User: A lone tryptophan marks the helical site on this target, a DUF2508 domain-containing protein from Bacillota. The binder is an antibody Fv.

Target: MPKTAAREQHVNASDLSPEQQKLLRDVLKAREEWRAAHSYFNNASDPALVDHAILLLEAAERKYMFLLKEAKAQGLTVDAF

Starting design: VH: QVQLQESGAEVMKPGASVKISCKATGYTFTDYYMEWVKQRPGHGLEWIGEIDPSDGYTYYNEKFKGKATFTADTSSNTAYMQLSSLTSEDSAVYYCARRLTTELYWGQGTTLTVSS VL: DIELTQSPATLSVTPGDSVSLSCRASQSISKYLHWYQQKSHESPRLLIKYANALESGIPSRFSGSGSGTDFTLSINSVETEDFGMYFCQQIGSKTTTFGGGTKLEIK

Structure prediction before any mutation:
């Protein structure tokens, strides 16, 4: 759950089902992991680390896009995060 | 459909500064790095650097430090590159490009001509 | 920086010919190389990623091969729309670099 002062995220969290609350947490975590994978790739200097970083990027992007699509299908907004 | 619309061609005098814009549509602007690339005939393509629009992080190719400055405006989904202290060596086509994983999706390019 | 050397600088061919374009890296970059096409007065377009993965929407006459230091872009039966510049990009290091390009022109 986002814990920001943003009206929609925090006020609306009590209106969401436990399953919807988990989905939003999973989206945010996936986005964080994907952004972290970008940073890891940008800092990889060893060829073996570059390979690992690209695999992480591909996997993290697919996970984030899948969860984001699921959240949008349920009418949930993640833009306020 | 993803689009990167760059600002129009510029003609500048040596010593001036210019700011090139790149408006992004069709995707979530803050999810992807924006890259900048210089193209001159006979010099090929040179990577200038990148900006993360989500937090403003920038990284510059050493060759362009002090020459290029990146900013991003998330309210208008627009990335900017400022080039300072222009010389004739800065005459080129400048592209913004969205970095997906590692590959680029390119804007249409902005032609900069620096002449007296 | 990792240097990419493309050869030949220019290929003059007739539509229907098959061609191969070379990109050689100054050090091993595994498969971490992309190919782009740039037609006159246009921006680059991604053709192939990671040496051999054809991008969606790109005709199957394009293919890529290689790993390490030697990479090849192949065009089977060149069509009129294929004339233009081709360049490779390495993403095996933090500072990405590009090859000097190969011009594919009509004979």
């Amino acid at each position: 759950m986002p814990k920001t002062a943003a009206r929609e995220q925090h006020v609306n969290a009590s209106d969401l089902s436990p399953e919807q609350q988990k989905l939003l947490r999973d989206v945010l975590k996936a986005r964080e992991e994907w952004r972290a994978a970008h940073s890891y790739f940008n800092n990889a200097s060893d060829p073996a680390l570059v390979d690992h970083a690209i695999l992480l990027l591909e996997a993290a992007e697919r996970k984030y896009m899948f969860l984001l699509k699921e959240a949008k299908a349920q009418g949930l907004t993640v833009d306020a995060f | 459909q993803v689009q990167l619309q760059e600002s129009g061609a510029e003609v500048m005098k040596p010593g001036a500064s210019v700011k090139i814009s790149c408006k992004a549509t069709g995707y979530t602007f803050t999810d992807y790095y924006m890259e900048w690339v210089k193209q001159r005939p006979g010099h090929g393509l040179e990577w200038i650097g990148e900006i993360d629009p989500s937090d403003g992080y920038t990284y510059y190719n050493e060759k362009f430090k002090g020459k290029a400055t990146f900013t991003a405006d998330t309210s208008s989904n627009t990335a900017y590159m400022q080039l300072s202290s222009l010389t004739s060596e800065d005459s080129a086509v400048y592209y913004c490009a969205r970095r997906l994983t590692t590959e680029l999706y390119w804007g249409q390019g902005t032609t900069l001509t620096v002449s007296s | 920086d990792i240097e990419l050397t493309q050869s030949p600088a220019t290929l003059s061919v007739t539509p229907g010919d098959s061609v191969s374009l070379s990109c050689r890296a100054s050090q091993s970059i595994s498969k971490y190389l992309h190919w782009y096409q740039q037609k006159s007065h246009e921006s680059p377009r991604l053709l192939i990623k990671y040496a051999n993965a054809l991008e969606s929407g790109i005709p199957s006459r394009f293919s890529g091969s290689g790993s390490g230091t030697d990479f090849t872009l192949s065009i089977n039966s060149v069509e009129t729309e294929d004339f233009g510049m081709y360049f490779c990009q390495q993403i095996g290091s933090k500072t990405t670099t590009f090859g000097g390009g190969t011009k594919l022109e009509i004979k």

Advisor: All structures and outcomes here are computed predictions, untested by experiment. Binder residues carry HC (heavy chain) or LC (light chain), numbered sequentially along each; unprefixed residues are the target's.

User: HC Y33 rests against H38, and both it and LC K94 hydrogen-bond to N42. What's the verdict on HC Y33R with LC K94L?

Advisor: Unfavourable, with much weaker predicted binding. No reliable pose emerges, perhaps because N42 loses both partners.

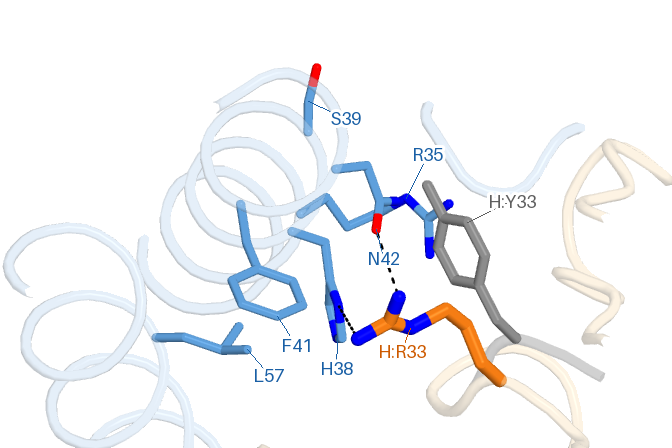
HC Y33R near H38 and N42, with the old side chain gray, the new orange and target residues blue. Each close-up shows one of several predicted models, with close polar atoms joined by dashes; the description keeps to bonds found in a majority of the models.

User: LC G92 only grazes V50. Can you tell me whether LC G92N with HC Y33L damages the starting interface?

Advisor: Yes, predicted binding suffers badly. The pose is uncertain; leucine may be a poor substitute for tyrosine's ring and hydroxyl.

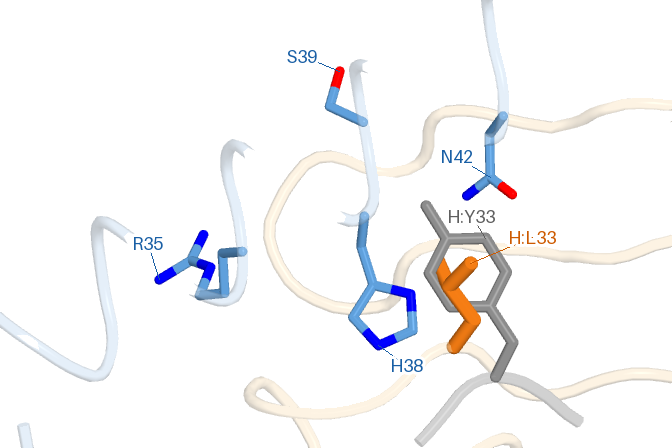
HC Y33L beside H38 and N42.

User: HC Y32 lies against W34 and M65, while LC Y32 covers V50 and I54 and hydrogen-bonds to D51. Suppose someone swaps in HC Y32R and LC Y32A. Is that an upgrade?

Advisor: No, a large predicted downgrade, without a dependable pose. Two largely hydrophobic patches probably lose their aromatic cover at once.

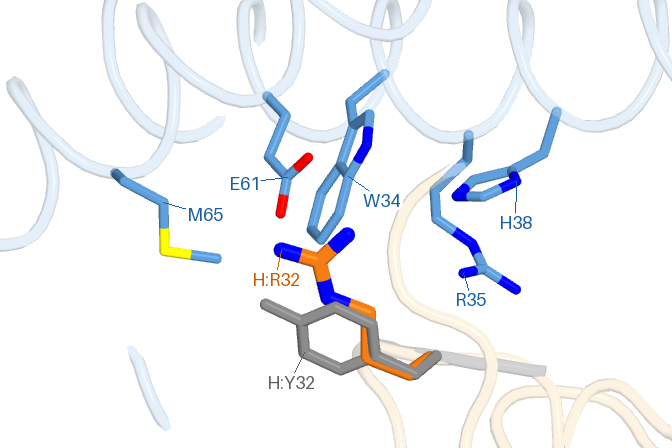
HC Y32R near W34 and M65, overlaid on the earlier pose.

User: LC S30 has no stable contact. What's the verdict on LC S30G with HC Y33D, beside H38 and N42?

Advisor: Unfavourable: modelled binding is far weaker, and the placement unclear. Aspartate may be too short to span those two residues.

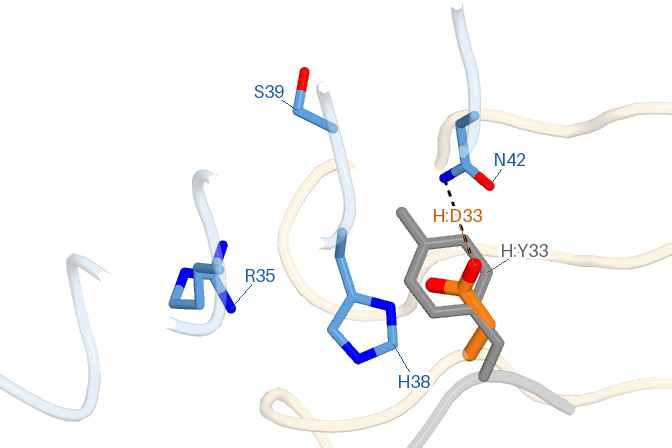
HC Y33D beside H38 and N42.

User: HC E50 also hydrogen-bonds to N42. Does HC E50V with HC Y33F damage the interface?

Advisor: Yes, computed binding falls sharply, with no settled pose. The ring survives, but neither new side chain can hydrogen-bond to N42, which may explain the loss.

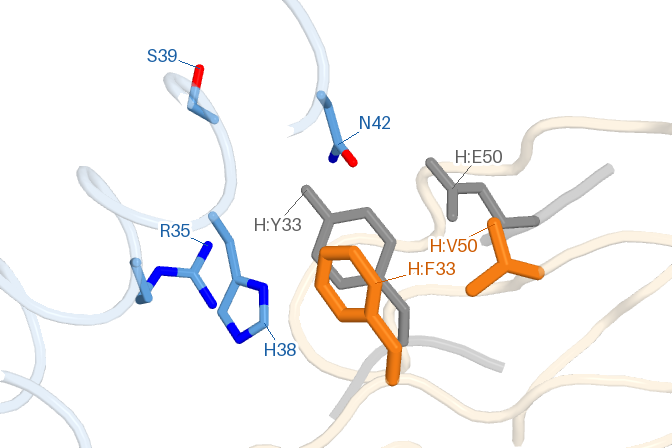
HC Y33F and HC E50V near H38 and N42.

User: HC D31 forms a salt bridge with R31, touches W34 and hydrogen-bonds to Y64. Would HC D31S with LC Y32F be an upgrade?

Advisor: No, a steep predicted downgrade. The new contacts are uncertain, but serine lacks the charge for R31 and phenylalanine the hydroxyl for D51. Either could matter.

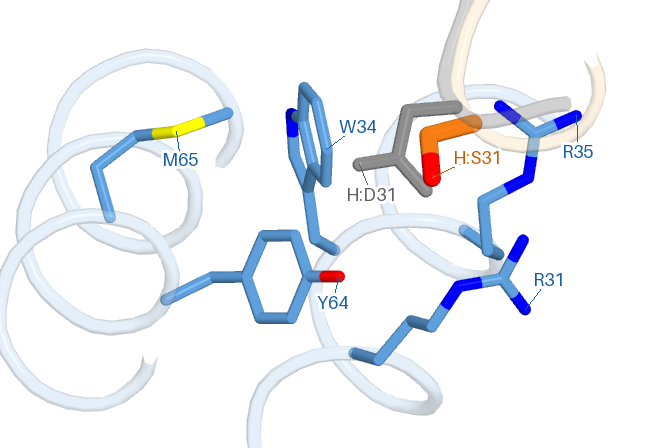
HC D31S near R31, W34 and Y64, overlaid on the earlier pose.

User: What's the verdict on LC G92D, near V50, with LC K94L, replacing the lysine bonded to N42's backbone?

Advisor: Unfavourable, with far weaker binding expected and no trustworthy pose. Leucine's side chain cannot donate that bond, and the shift toward negative charge may sit badly with acidic D51.

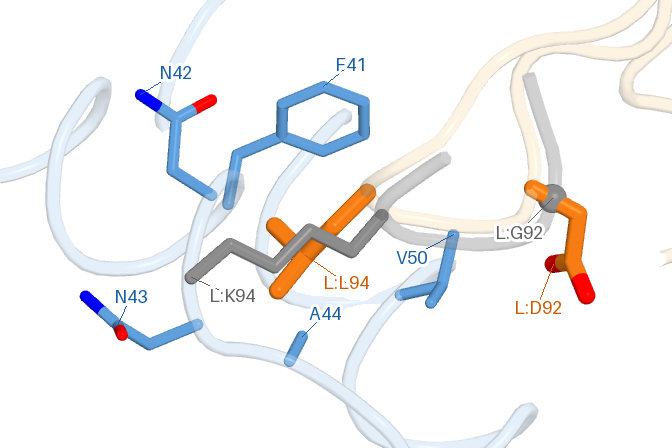
LC K94L and LC G92D near N42 and V50, overlaid on the earlier pose.

User: HC T102 sits against F41 and I54. Does HC T102V with HC D31E, lengthening R31's partner, harm the interface?

Advisor: Yes, predicted binding suffers greatly. Both edits are conservative, and without a reliable pose the contacts don't explain why.

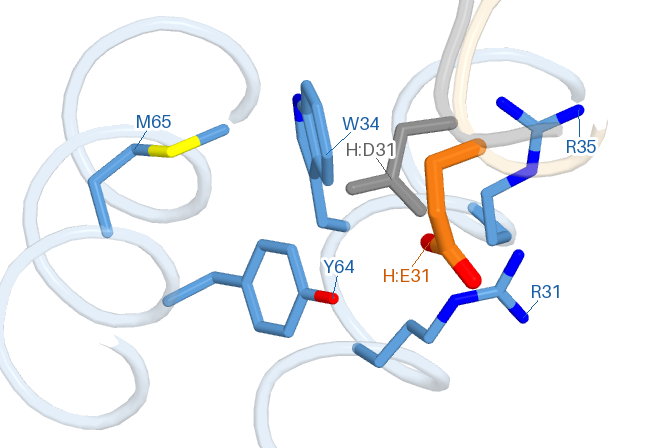
HC D31E near R31, W34 and Y64, overlaid on the earlier pose.

User: Suppose LC S30R replaces the unengaged serine, and LC K94R the lysine at N42. An upgrade?

Advisor: Yes, a predicted upgrade, and this mutant becomes the working design. LC R30 reaches P47 and forms a salt bridge with D51, while LC R94 keeps the N42 backbone bond. HC R99 gains a bond to H38, though some HC links to R35 and N42 go. The new bridge plausibly helps, but neither edit is tested alone.

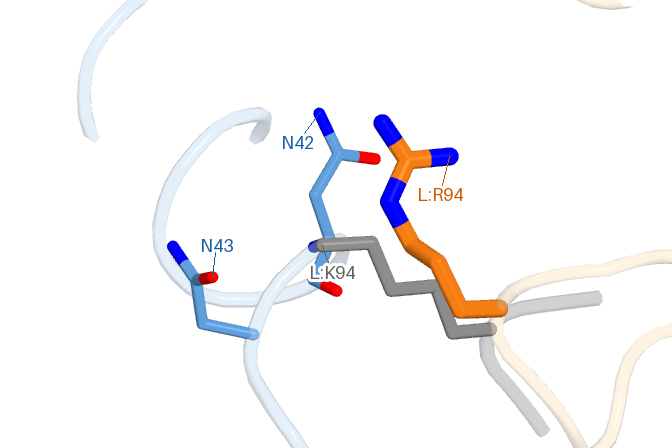
LC K94R beside N42 and N43.

User: With those arginines holding D51 and N42, what's the verdict on LC R30K plus LC R94D?

Advisor: Unfavourable: computed binding drops far below the working design's, and the pose is unresolved. Lysine may bridge D51 less well, and aspartate cannot donate a bond to N42's backbone.

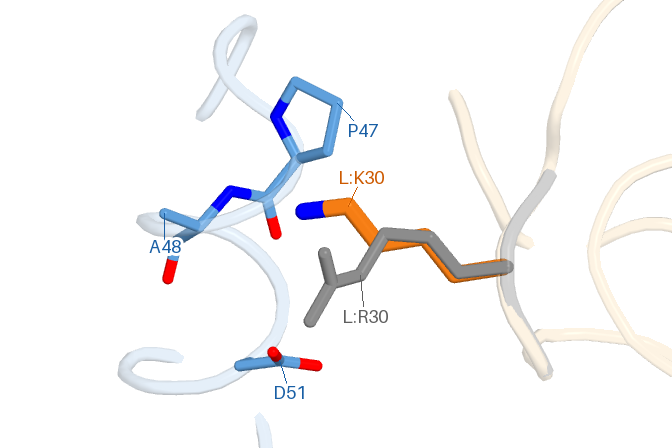
LC R30K near P47 and D51, overlaid on the earlier pose.

User: HC Y32 now hydrogen-bonds to E61 besides touching W34 and M65, and LC Y32 still bonds to D51. Do HC Y32T and LC Y32E damage the interface?

Advisor: Yes, predicted binding suffers severely, with no clear placement. Losing both rings probably costs packing, and glutamate may repel D51.

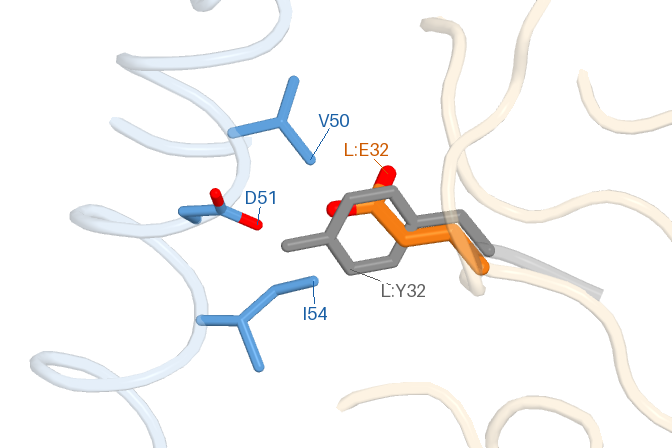
LC Y32E near V50, D51 and I54, overlaid on the earlier pose.

User: Suppose HC Y32R and HC Y33R replace the rings against W34 and H38. Is that an upgrade?

Advisor: No, a major modelled downgrade, with no convincing pose. Adjacent arginines may pack poorly there and bring unwelcome positive charge toward R35.

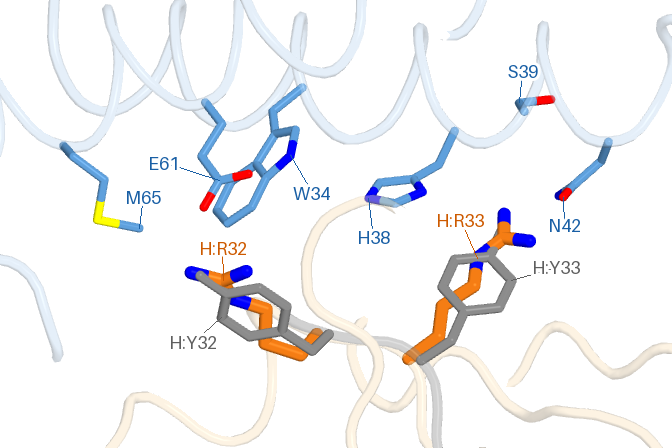
HC Y32R and HC Y33R near W34, H38, N42 and E61.

User: HC D55 forms a salt bridge with R35, and LC I91 just brushes F41 and I54. What's the verdict on HC D55E with LC I91T?

Advisor: Favourable: predicted binding improves, and both edits carry forward. HC E55 keeps the bridge and also lies against R35, while LC T91 stays marginal. HC D52 regains a bridge to R35 and HC Y57 meets N42, although a few contacts elsewhere lapse. Glutamate's extra reach may help, but the credit can't be divided.

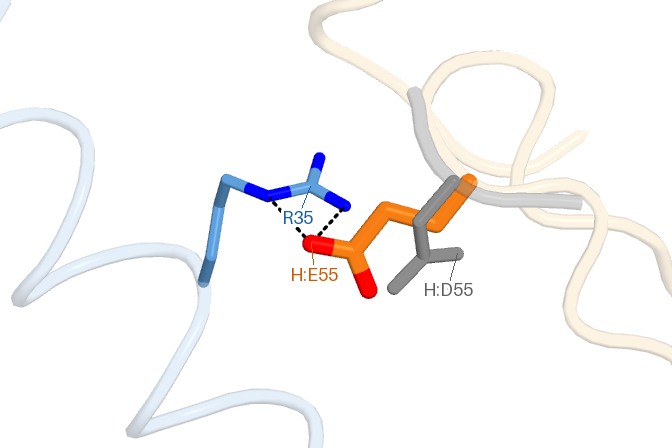
HC D55E beside R35.

User: HC T101 now touches L57, and LC T91 skims V50 and I54. Does HC T101I with LC T91A damage the interface?

Advisor: No, binding is expected to benefit, and both join the working design. HC I101 nestles among W34, L57, E58 and E61, while LC A91 makes little contact. LC Y50 regains a bond to E58, but HC D31 loses its bridge to R31. Fuller hydrophobic packing is a likely reason, though the alanine may contribute.

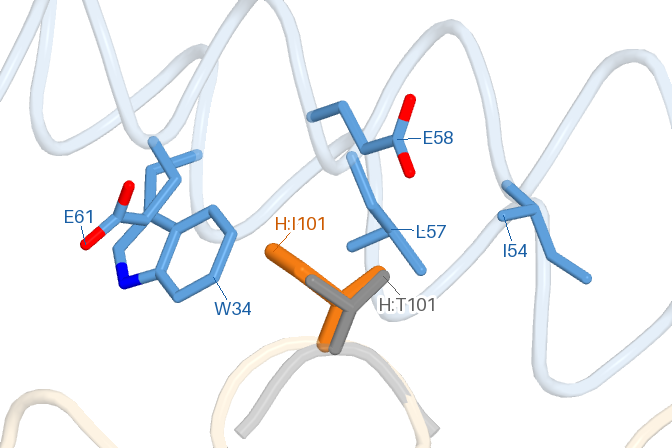
HC T101I among W34, L57, E58 and E61.

User: HC Y33 still touches H38 and bonds to N42, while HC L100 hardly reaches W34 and E61. Would HC Y33W with HC L100F be an upgrade?

Advisor: No, a large predicted downgrade. HC W33 rests on H38 and N42 without the hydrogen bond, HC F100 meets E61, and HC Y57 loses N42. Extra bulk may not make up for tyrosine's hydroxyl.

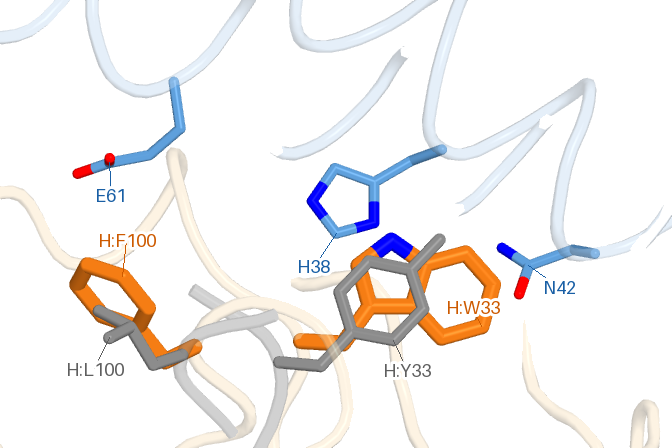
HC Y33W and HC L100F near H38, N42 and E61.

User: Which design comes out best overall?

Advisor: The one carrying HC D55E, HC T101I, LC S30R, LC I91A and LC K94R. It is predicted to bind far better than the start, with a confidently modelled interface.

Final design: VH: QVQLQESGAEVMKPGASVKISCKATGYTFTDYYMEWVKQRPGHGLEWIGEIDPSEGYTYYNEKFKGKATFTADTSSNTAYMQLSSLTSEDSAVYYCARRLITELYWGQGTTLTVSS VL: DIELTQSPATLSVTPGDSVSLSCRASQSIRKYLHWYQQKSHESPRLLIKYANALESGIPSRFSGSGSGTDFTLSINSVETEDFGMYFCQQAGSRTTTFGGGTKLEIK

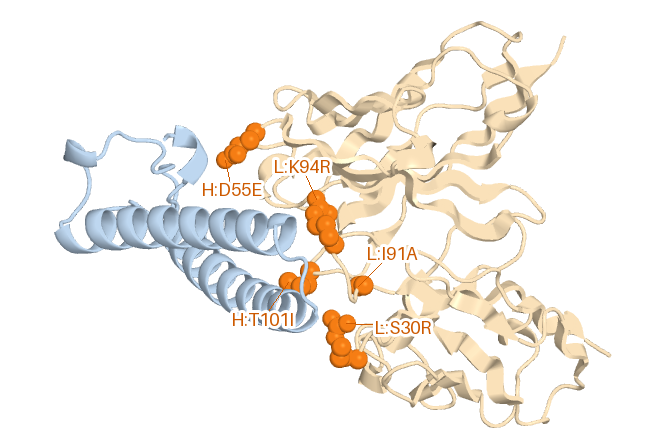
The final complex, with the target pale blue, the binder pale orange and side chains that differ from the start as orange spheres.

User: So what does this target want from a binder?

Advisor: The predictions favour three tyrosines: HC Y32 at W34 and E61, HC Y33 at H38 and N42, and LC Y32 at D51 and I54. Around them, they favour hydrophobic HC I101 between W34 and L57, and long, positive side chains, LC R30 for D51 and LC R94 for N42. HC D31 and LC Y50 supply hydrogen bonds to Y64 and E58 respectively, and small HC T102 fits against F41 and I54.

They argue against replacing those three tyrosines or HC D31, and against leucine or aspartate at LC position 94. Every mutant carries two edits, so each single-position preference remains an inference.